The target is an archaeal protein containing a polymerase beta nucleotidyltransferase domain. Its sequence, which may cover just one domain, is: MLKIFNDLSPFFEDCYVQFTIREYARWRKISPPTASKWLNSYARQKLLLKTKGRNMLLFSANRTNQFFIKLSQLYWFSKLTEIGLLEFLNDEFVHPLIILFGSLAKAETTKNSDVDIAIITSVKSKPETHLHIFEKKLKRNIQLFIFPSLSKIPSNLRLNILNGYVLSGKWKILP

The starting design is a 74-residue minibinder: DDDDDDDDDNDDEKKLIIRIVKELLEEFDDSEFQKELRLLLKLLKQPIDVQDLQKILEILLDILMKYIIKKSQR

Predicted structure:
Amino acid sequence: MLKIFNDLSPFFEDCYVQFTIREYARWRKISPPTASKWLNSYARQKLLLKTKGRNMLLFSANRTNQFFIKLSQLYWFSKLTEIGLLEFLNDEFVHPLIILFGSLAKAETTKNSDVDIAIITSVKSKPETHLHIFEKKLKRNIQLFIFPSLSKIPSNLRLNILNGYVLSGKWKILP
Amino acid sequence: DDDDDDDDDNDDEKKLIIRIVKELLEEFDDSEFQKELRLLLKLLKQPIDVQDLQKILEILLDILMKYIIKKSQR
């Protein structure tokens, strides 16, 4: 995995996490001067926010930065691909359109966030027990939302799914 | 104008993109992606505005997606 994904993964996994330089150094297993250099560099690049709390400098996700949001989406795409989930879903459904939506797709991830996945396909749903292996690897629940077409998506989910991150497949105009 | 000292924020984003591209060039020896990445470096050496930088970022993100897919197939 690229250095930037390794360096920023706690901020993609929890958009509320706050690190001091020493906490980050301990987590990343690097010296405090190196951690200071990296965190301040990411803050200058607007990927992290630098704030003062409890008489310490705290570093956190900059969720209003579009590059941060897009890197977070690619981080999750990479992770979901790596554990084999996308290959599994492409094998289980006929030509599925697979979309990540919800908090992960918006870079609003918390420790308790589910992985919300919409699947547009003409087949019925599969038993959820097949997802347990992937849920264990992610340490997160996976919620599958399966629809035969765009028009069958409930109105309360439609914009969220339409604005989601396409993991596999392409949007089509389906009768 | 005073662009020489006060545009560090745009330069910092540009520097980050250059570092990512160089890391990809080192890890990714596929000749087609090498060609795309080298073109991206050439574009980043030119004077660019915010909208051009956004286009370059979108190209980089597409390349990153392709890299992730190709690495997962091995």

The site is mostly helical. It takes in the target's first residues, M1 to F5, a patch around Q45, a helical face running from F67 to T81, and a strand from Y165 to S168. The binder meets it with helices 1 and 3.

All the structures and binding outcomes here come from computation, and none has been measured. Every mutation is in the binder, and each variant is compared with the baseline, meaning the best design so far.

Which bin does I68→S belong in: stronger binder, weaker binder, or no change?

Prediction: Much weaker binder. In the starting design, I68 on helix 3 rests against the target's F77 and S78, whereas the serine variant cannot be placed reliably on the target. Serine is small and polar, so the likely cost is the loss of nonpolar surface against the F77 ring.

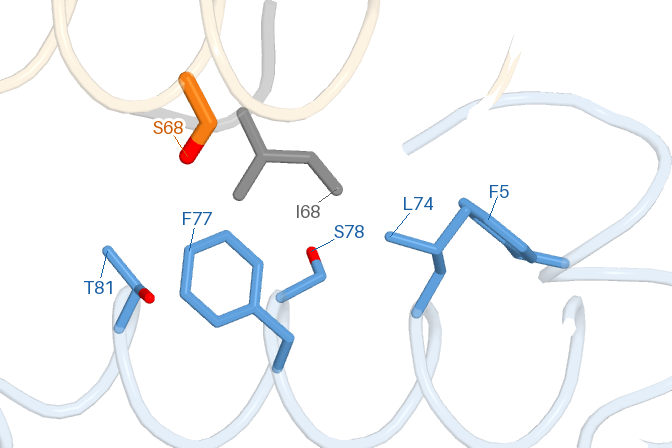
I68→S, overlaid on the earlier design's pose near target L74, F77 and S78, with the old side chain in gray, the new one in orange and target residues in blue. Throughout, dashed lines are the polar contacts of just the one model drawn; the text follows the consensus of the predictions, so the two can differ.

Would I regret ordering R19→V with M65→W, as far as binding goes?

Prediction: Probably; binding gets worse. R19 on helix 1 grazes the target's S41 and Q45, and valine keeps no consistent contact. On helix 3, tryptophan lies against target F77 just as methionine does, so the extra bulk finds no new partner. Either mutation could be responsible for the decline.

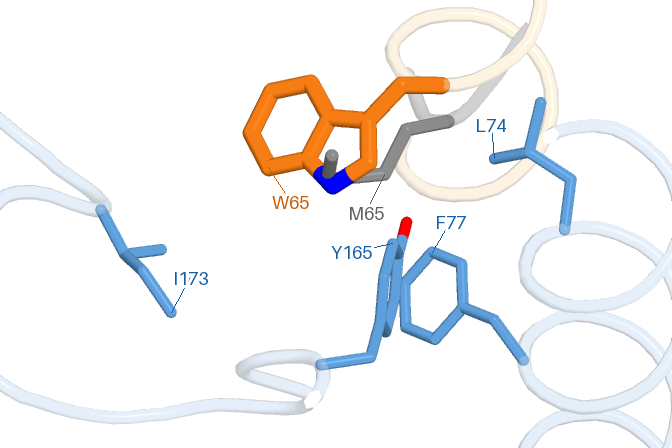
M65→W beside target L74, F77, Y165 and I173.

Relative to the baseline, is the E27→Y variant a tighter or a looser binder?

Prediction: Much looser. E27 on helix 1 only brushes the target's L2, yet with tyrosine there the binding mode becomes uncertain. So light a contact does not explain so large a drop, though the ring may be hard to accommodate.

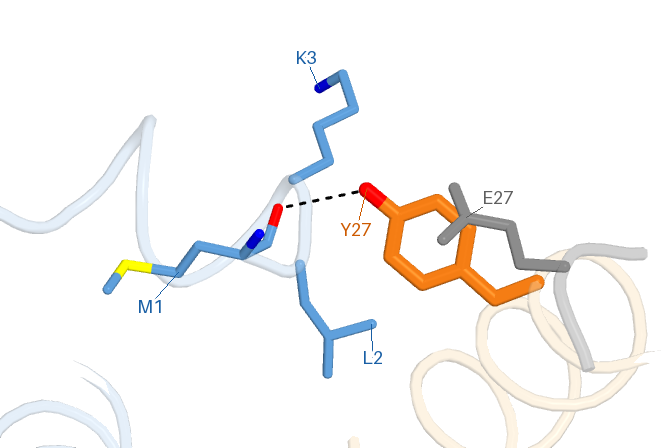
E27→Y beside target M1, L2 and K3.

Does L24→F with I68→E raise, lower, or preserve binding?

Prediction: Lowers it sharply. In the baseline, L24 on helix 1 sits against the target's L2, and I68 against its F77 and S78. The variant has no dependable placement. A ring might crowd L2, and a charge is a poor partner for F77, but the two effects cannot be separated.

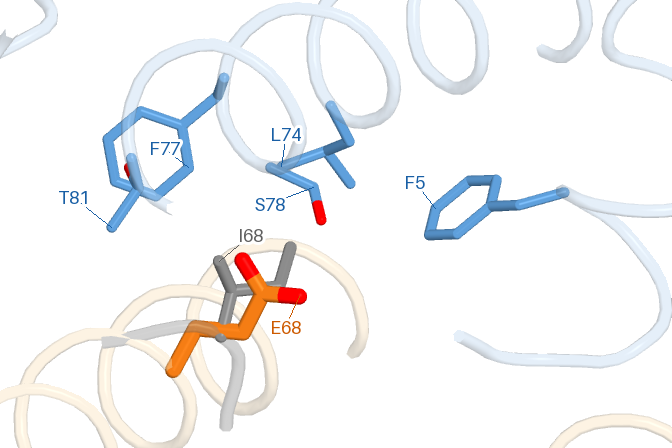
I68→E, overlaid on the earlier design's pose near target L74, F77 and S78.

Would you sort L64→F as a stronger binder, a weaker binder, or no change?

Prediction: Much weaker binder. L64 on helix 3 makes a leucine-to-leucine contact with the target's L74, and with phenylalanine no convincing complex emerges. Both side chains are hydrophobic, which points to size or shape as the problem.

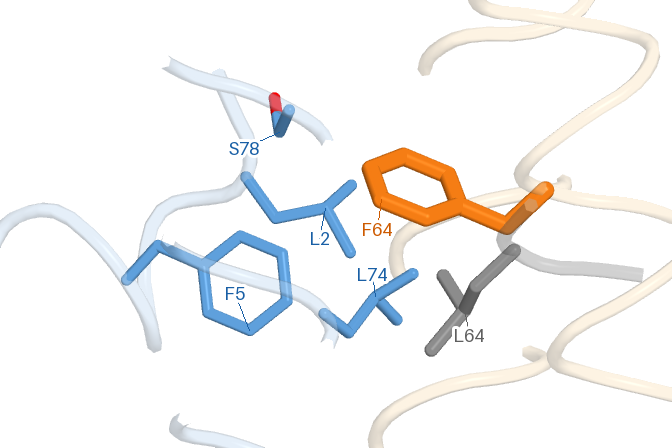
L64→F among target L2, F5, L74 and S78.

Is L39→K a mutation I'd regret ordering?

Prediction: No, it improves binding. Position 39 is on helix 2, and neither leucine nor lysine has a lasting contact with the target, so the contacts do not explain the gain. Lysine may simply suit this part of the binder's own structure better. L39→K joins the baseline.

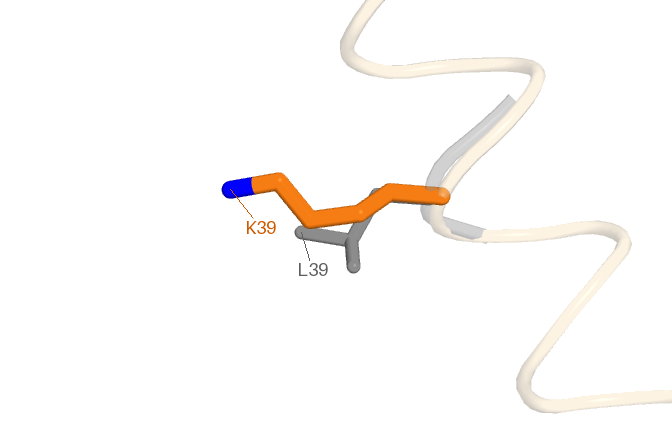
L39→K, with no target residue close enough to be drawn.

Does L24→W make a tighter or a looser binder than this new baseline?

Prediction: Much looser. Leucine on helix 1 touches the target's L2, while the tryptophan variant has no clear binding mode. Tryptophan is the largest side chain, and the space beside L2 is probably too small for it. That raises suspicion of the earlier phenylalanine here, without proving anything about it.

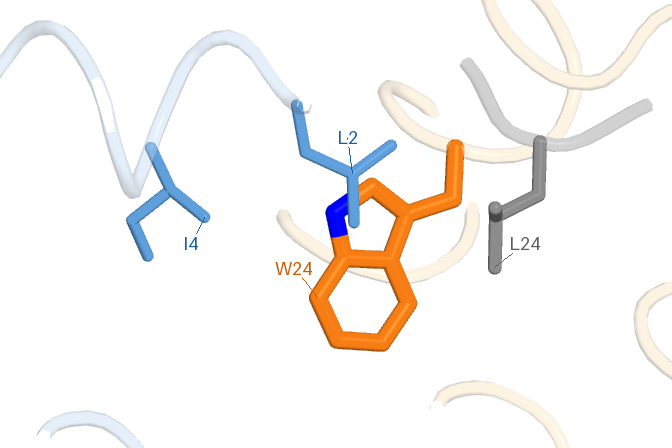
L24→W beside target L2 and I4.

Is binding raised, lowered, or preserved by I20→L with I68→L?

Prediction: Greatly lowered. I20 on helix 1 lightly touches the target's I4 and F67, and in this baseline I68 nestles against target L74, F77 and S78. With both replaced, the placement is unreliable. Leucine has the same atoms as isoleucine but branches one carbon farther from the backbone, so shape seems to matter at one or both positions.

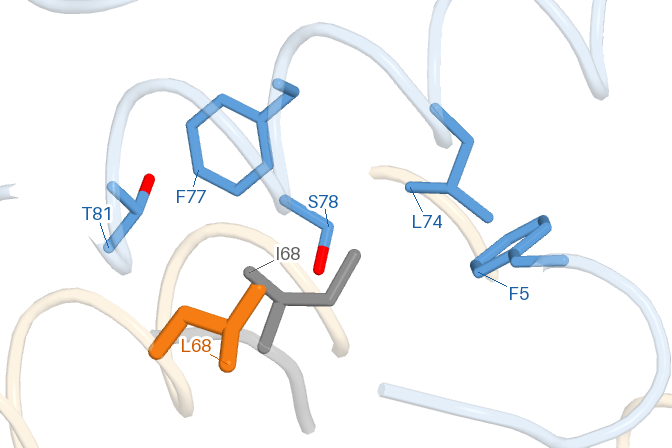
I68→L among target F5, L74, F77, S78 and T81.

Where does I69→K fall: stronger binder, weaker binder, or no change?

Prediction: Much weaker binder. I69 on helix 3 leans on the target's F77, and the lysine variant finds no well-defined position. A long, flexible, charged side chain probably cannot reproduce the compact contact that isoleucine makes with the ring.

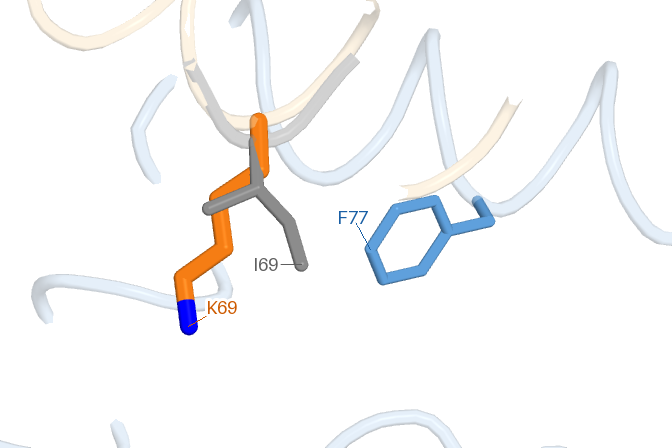
I69→K beside target F77.

Would ordering E13→L with L16→M be cause for regret?

Prediction: Not really; binding is about the same. Both positions are on helix 1. E13 just reaches the target's Q45, whereas leucine lies against Q45 and target F67 and adds a backbone hydrogen bond with Q45. At position 16, methionine keeps leucine's contacts with target Q45, L47 and F67 but trades I4 for Y42.

Elsewhere, the binder's D12 gains a salt bridge with target R44 and its L61 reaches target F67, while its E23 stops resting against target K3. The gains and losses may cancel, a reminder that new contacts need not mean a better design. The baseline stays as it is.

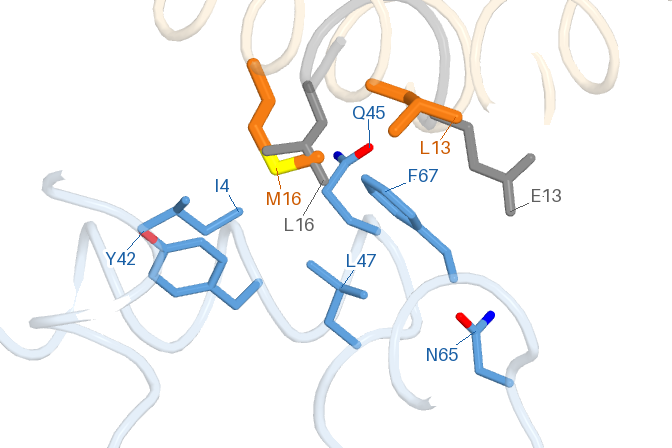
L16→M and E13→L among target I4, Y42, Q45, L47 and F67.

Compared with the baseline, does the I69→M variant bind more tightly or more loosely?

Prediction: Much more loosely. Isoleucine's contact with target F77 again gives way to an uncertain complex. Methionine is uncharged, so charge alone is unlikely to explain the lysine result. Both replacements are flexible and unbranched, which suggests that this spot needs a compact, branched side chain.

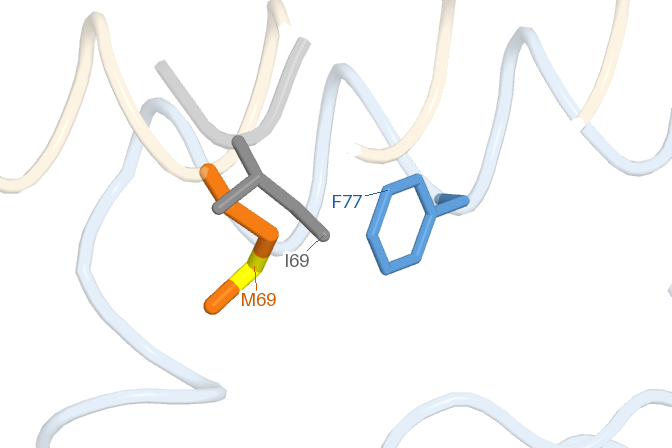
I69→M beside target F77.

What does I68→V do to binding: raise it, lower it, or preserve it?

Prediction: Lowers it substantially. Valine keeps isoleucine's branching and is only one carbon smaller, yet the variant cannot be placed with any certainty. That carbon may be needed to fill the space among the target's L74, F77 and S78. Serine, smaller still, fits the same reading.

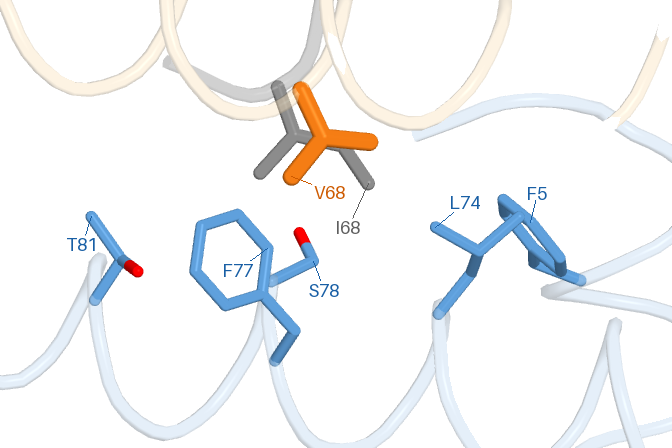
I68→V among target F5, L74, F77, S78 and T81.

Is L16→I best filed under stronger binder, weaker binder, or no change?

Prediction: Much weaker binder. L16 on helix 1 reaches the target's I4, Q45, L47 and F67, but with isoleucine no trustworthy arrangement appears. Methionine was tolerated here, at least alongside E13→L. Unlike leucine and methionine, isoleucine branches right next to the backbone, which may limit its reach or strain the helix.

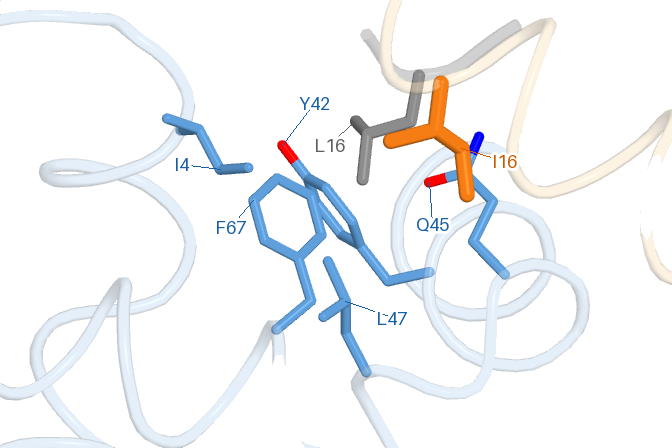
L16→I, overlaid on the earlier design's pose near target I4, Q45, L47 and F67.

Would I be sorry to have ordered E23→D with L61→V?

Prediction: Probably; binding gets much worse. E23 on helix 1 lies along the target's L2 and K3 and hydrogen bonds to the K3 backbone. L61 on helix 3 rests against target K70 and L74. The variant's binding mode is unresolved. Each mutation shortens a side chain by one carbon, so either or both may leave it short of its partners.

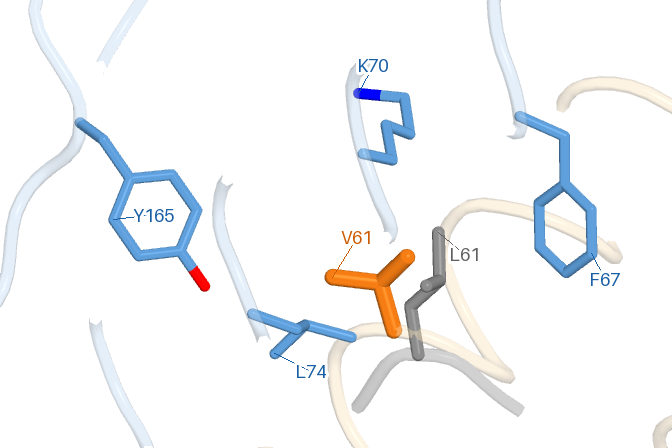
L61→V among target F67, K70, L74 and Y165.

Next to the baseline, is the variant with L60→T and I68→F tighter or looser?

Prediction: Far looser. L60 on helix 3 skims the target's F67, and I68 fits against target L74, F77 and S78, while the variant settles into no reliable position. A ring may overfill the space at 68, though the smaller, more polar threonine at 60 could also contribute.

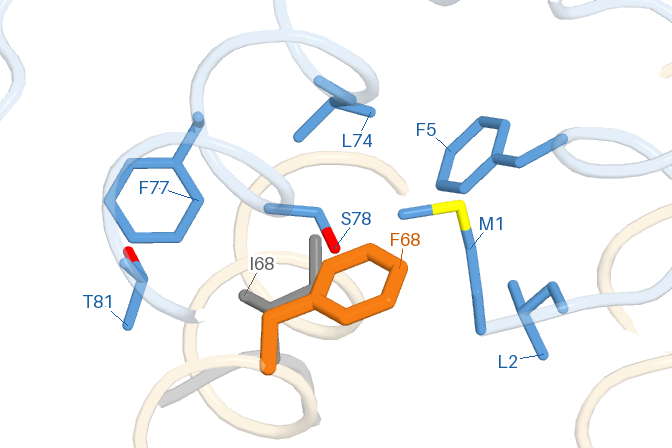
I68→F among target L2, F5, L74, F77 and S78.

Does L24→I raise, lower, or preserve binding to the target?

Prediction: Raises it. Isoleucine keeps leucine's contact with the target's L2, and the changes appear elsewhere. The binder's D12 forms a salt bridge with target R44, and its L60 settles against target F67, which its L16 leaves. The binder's R19 also comes close to the like charge of target K3.

A same-sized side chain with different branching may seat helix 1 a little better, in a space that seems too tight for rings. L24→I is carried forward alongside L39→K.

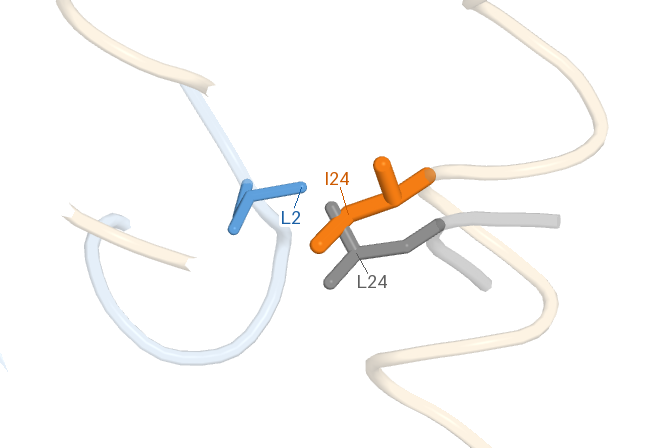
L24→I beside target L2.

On this updated baseline, which bin takes L64→F: stronger binder, weaker binder, or no change?

Prediction: Much weaker binder. L64 still touches the target's L74, and phenylalanine again leaves the complex ill-defined. The same result on two backgrounds supports the idea that the ring is a poor fit here.

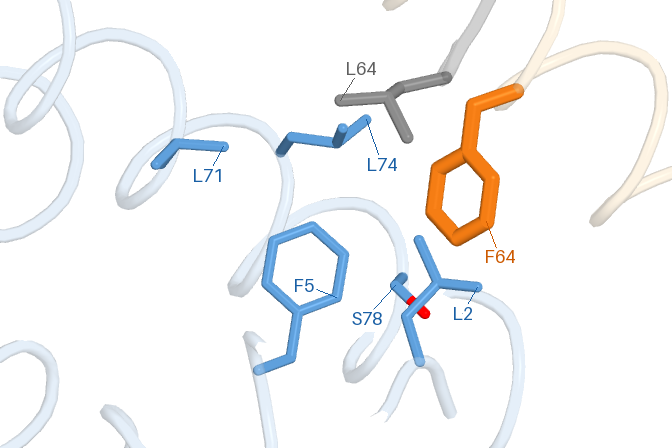
L64→F among target L2, F5, L71, L74 and S78.

For binding, is E13→T with M65→R an order I'd regret?

Prediction: No, it improves binding. Threonine on helix 1 grazes the target's Q45 much as glutamate does. On helix 3, arginine keeps methionine's contact with target F77 and extends to the target's strand, where it lies against Y165 and hydrogen bonds to it and to the backbone of V166 and L167. The binder's R19 also no longer sits close to target K3.

Arginine pairs a long nonpolar stem with a tip rich in hydrogen-bond donors, and it reaches partners that tryptophan did not. This is a plausible source of the gain, but E13→T comes with it, so neither can take sole credit. Both mutations are kept.

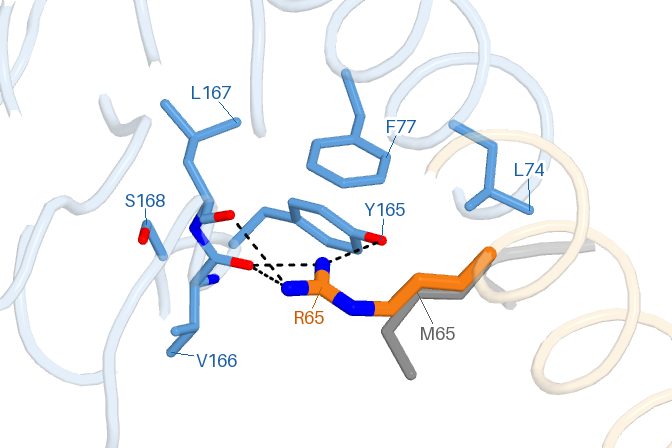
M65→R among target F77, Y165, V166 and L167.

This variant is the best overall. It carries E13→T, L24→I, L39→K and M65→R, and it is predicted to bind far better than the starting design, with a confidently modelled interface.

Its sequence is: DDDDDDDDDNDDTKKLIIRIVKEILEEFDDSEFQKELRKLLKLLKQPIDVQDLQKILEILLDILRKYIIKKSQR

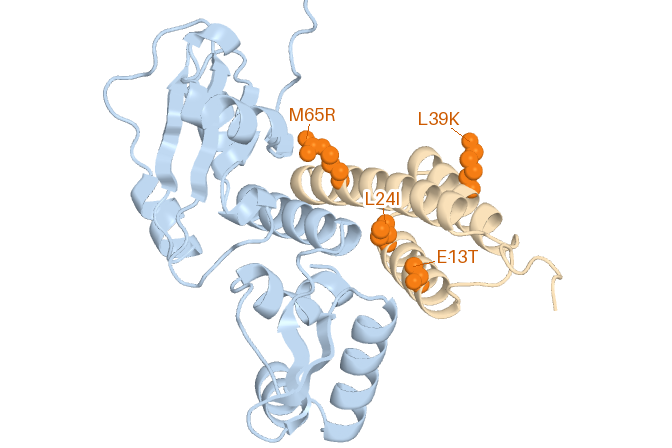
The final complex, with the target in pale blue, the binder in pale orange and the side chains that differ from the start as orange spheres.

For this target, the predictions favor closely fitted aliphatic side chains with a few polar anchors. On the binder's helix 3, L57, L60, L61 and L64 cover the target's face from F67 to L74, I68 fits among target L74, F77 and S78, and I69 rests on target F77. The binder's Y67 reaches target L2. Arginine at 65, tested together with T13, links target F77 to the strand at Y165 to L167.

On helix 1, the predictions favor leucine at 16 against target I4 and Q45, with methionine tolerated alongside L13. Isoleucines at 20 and 24 meet target I4 and L2, respectively. The binder's E23 hydrogen bonds to the backbone of target K3, and its D12 pairs with target R44. Away from the interface, lysine is preferred to leucine at 39.

The predictions argue against tryptophan at 24, tyrosine at 27, phenylalanine at 64, isoleucine at 16, smaller side chains at 68 and long, flexible ones at 69. They also discourage shortening E23 and L61 together. Hydrophobicity alone does not seem to be enough here, since even a one-carbon change or a shifted branch can greatly weaken predicted binding.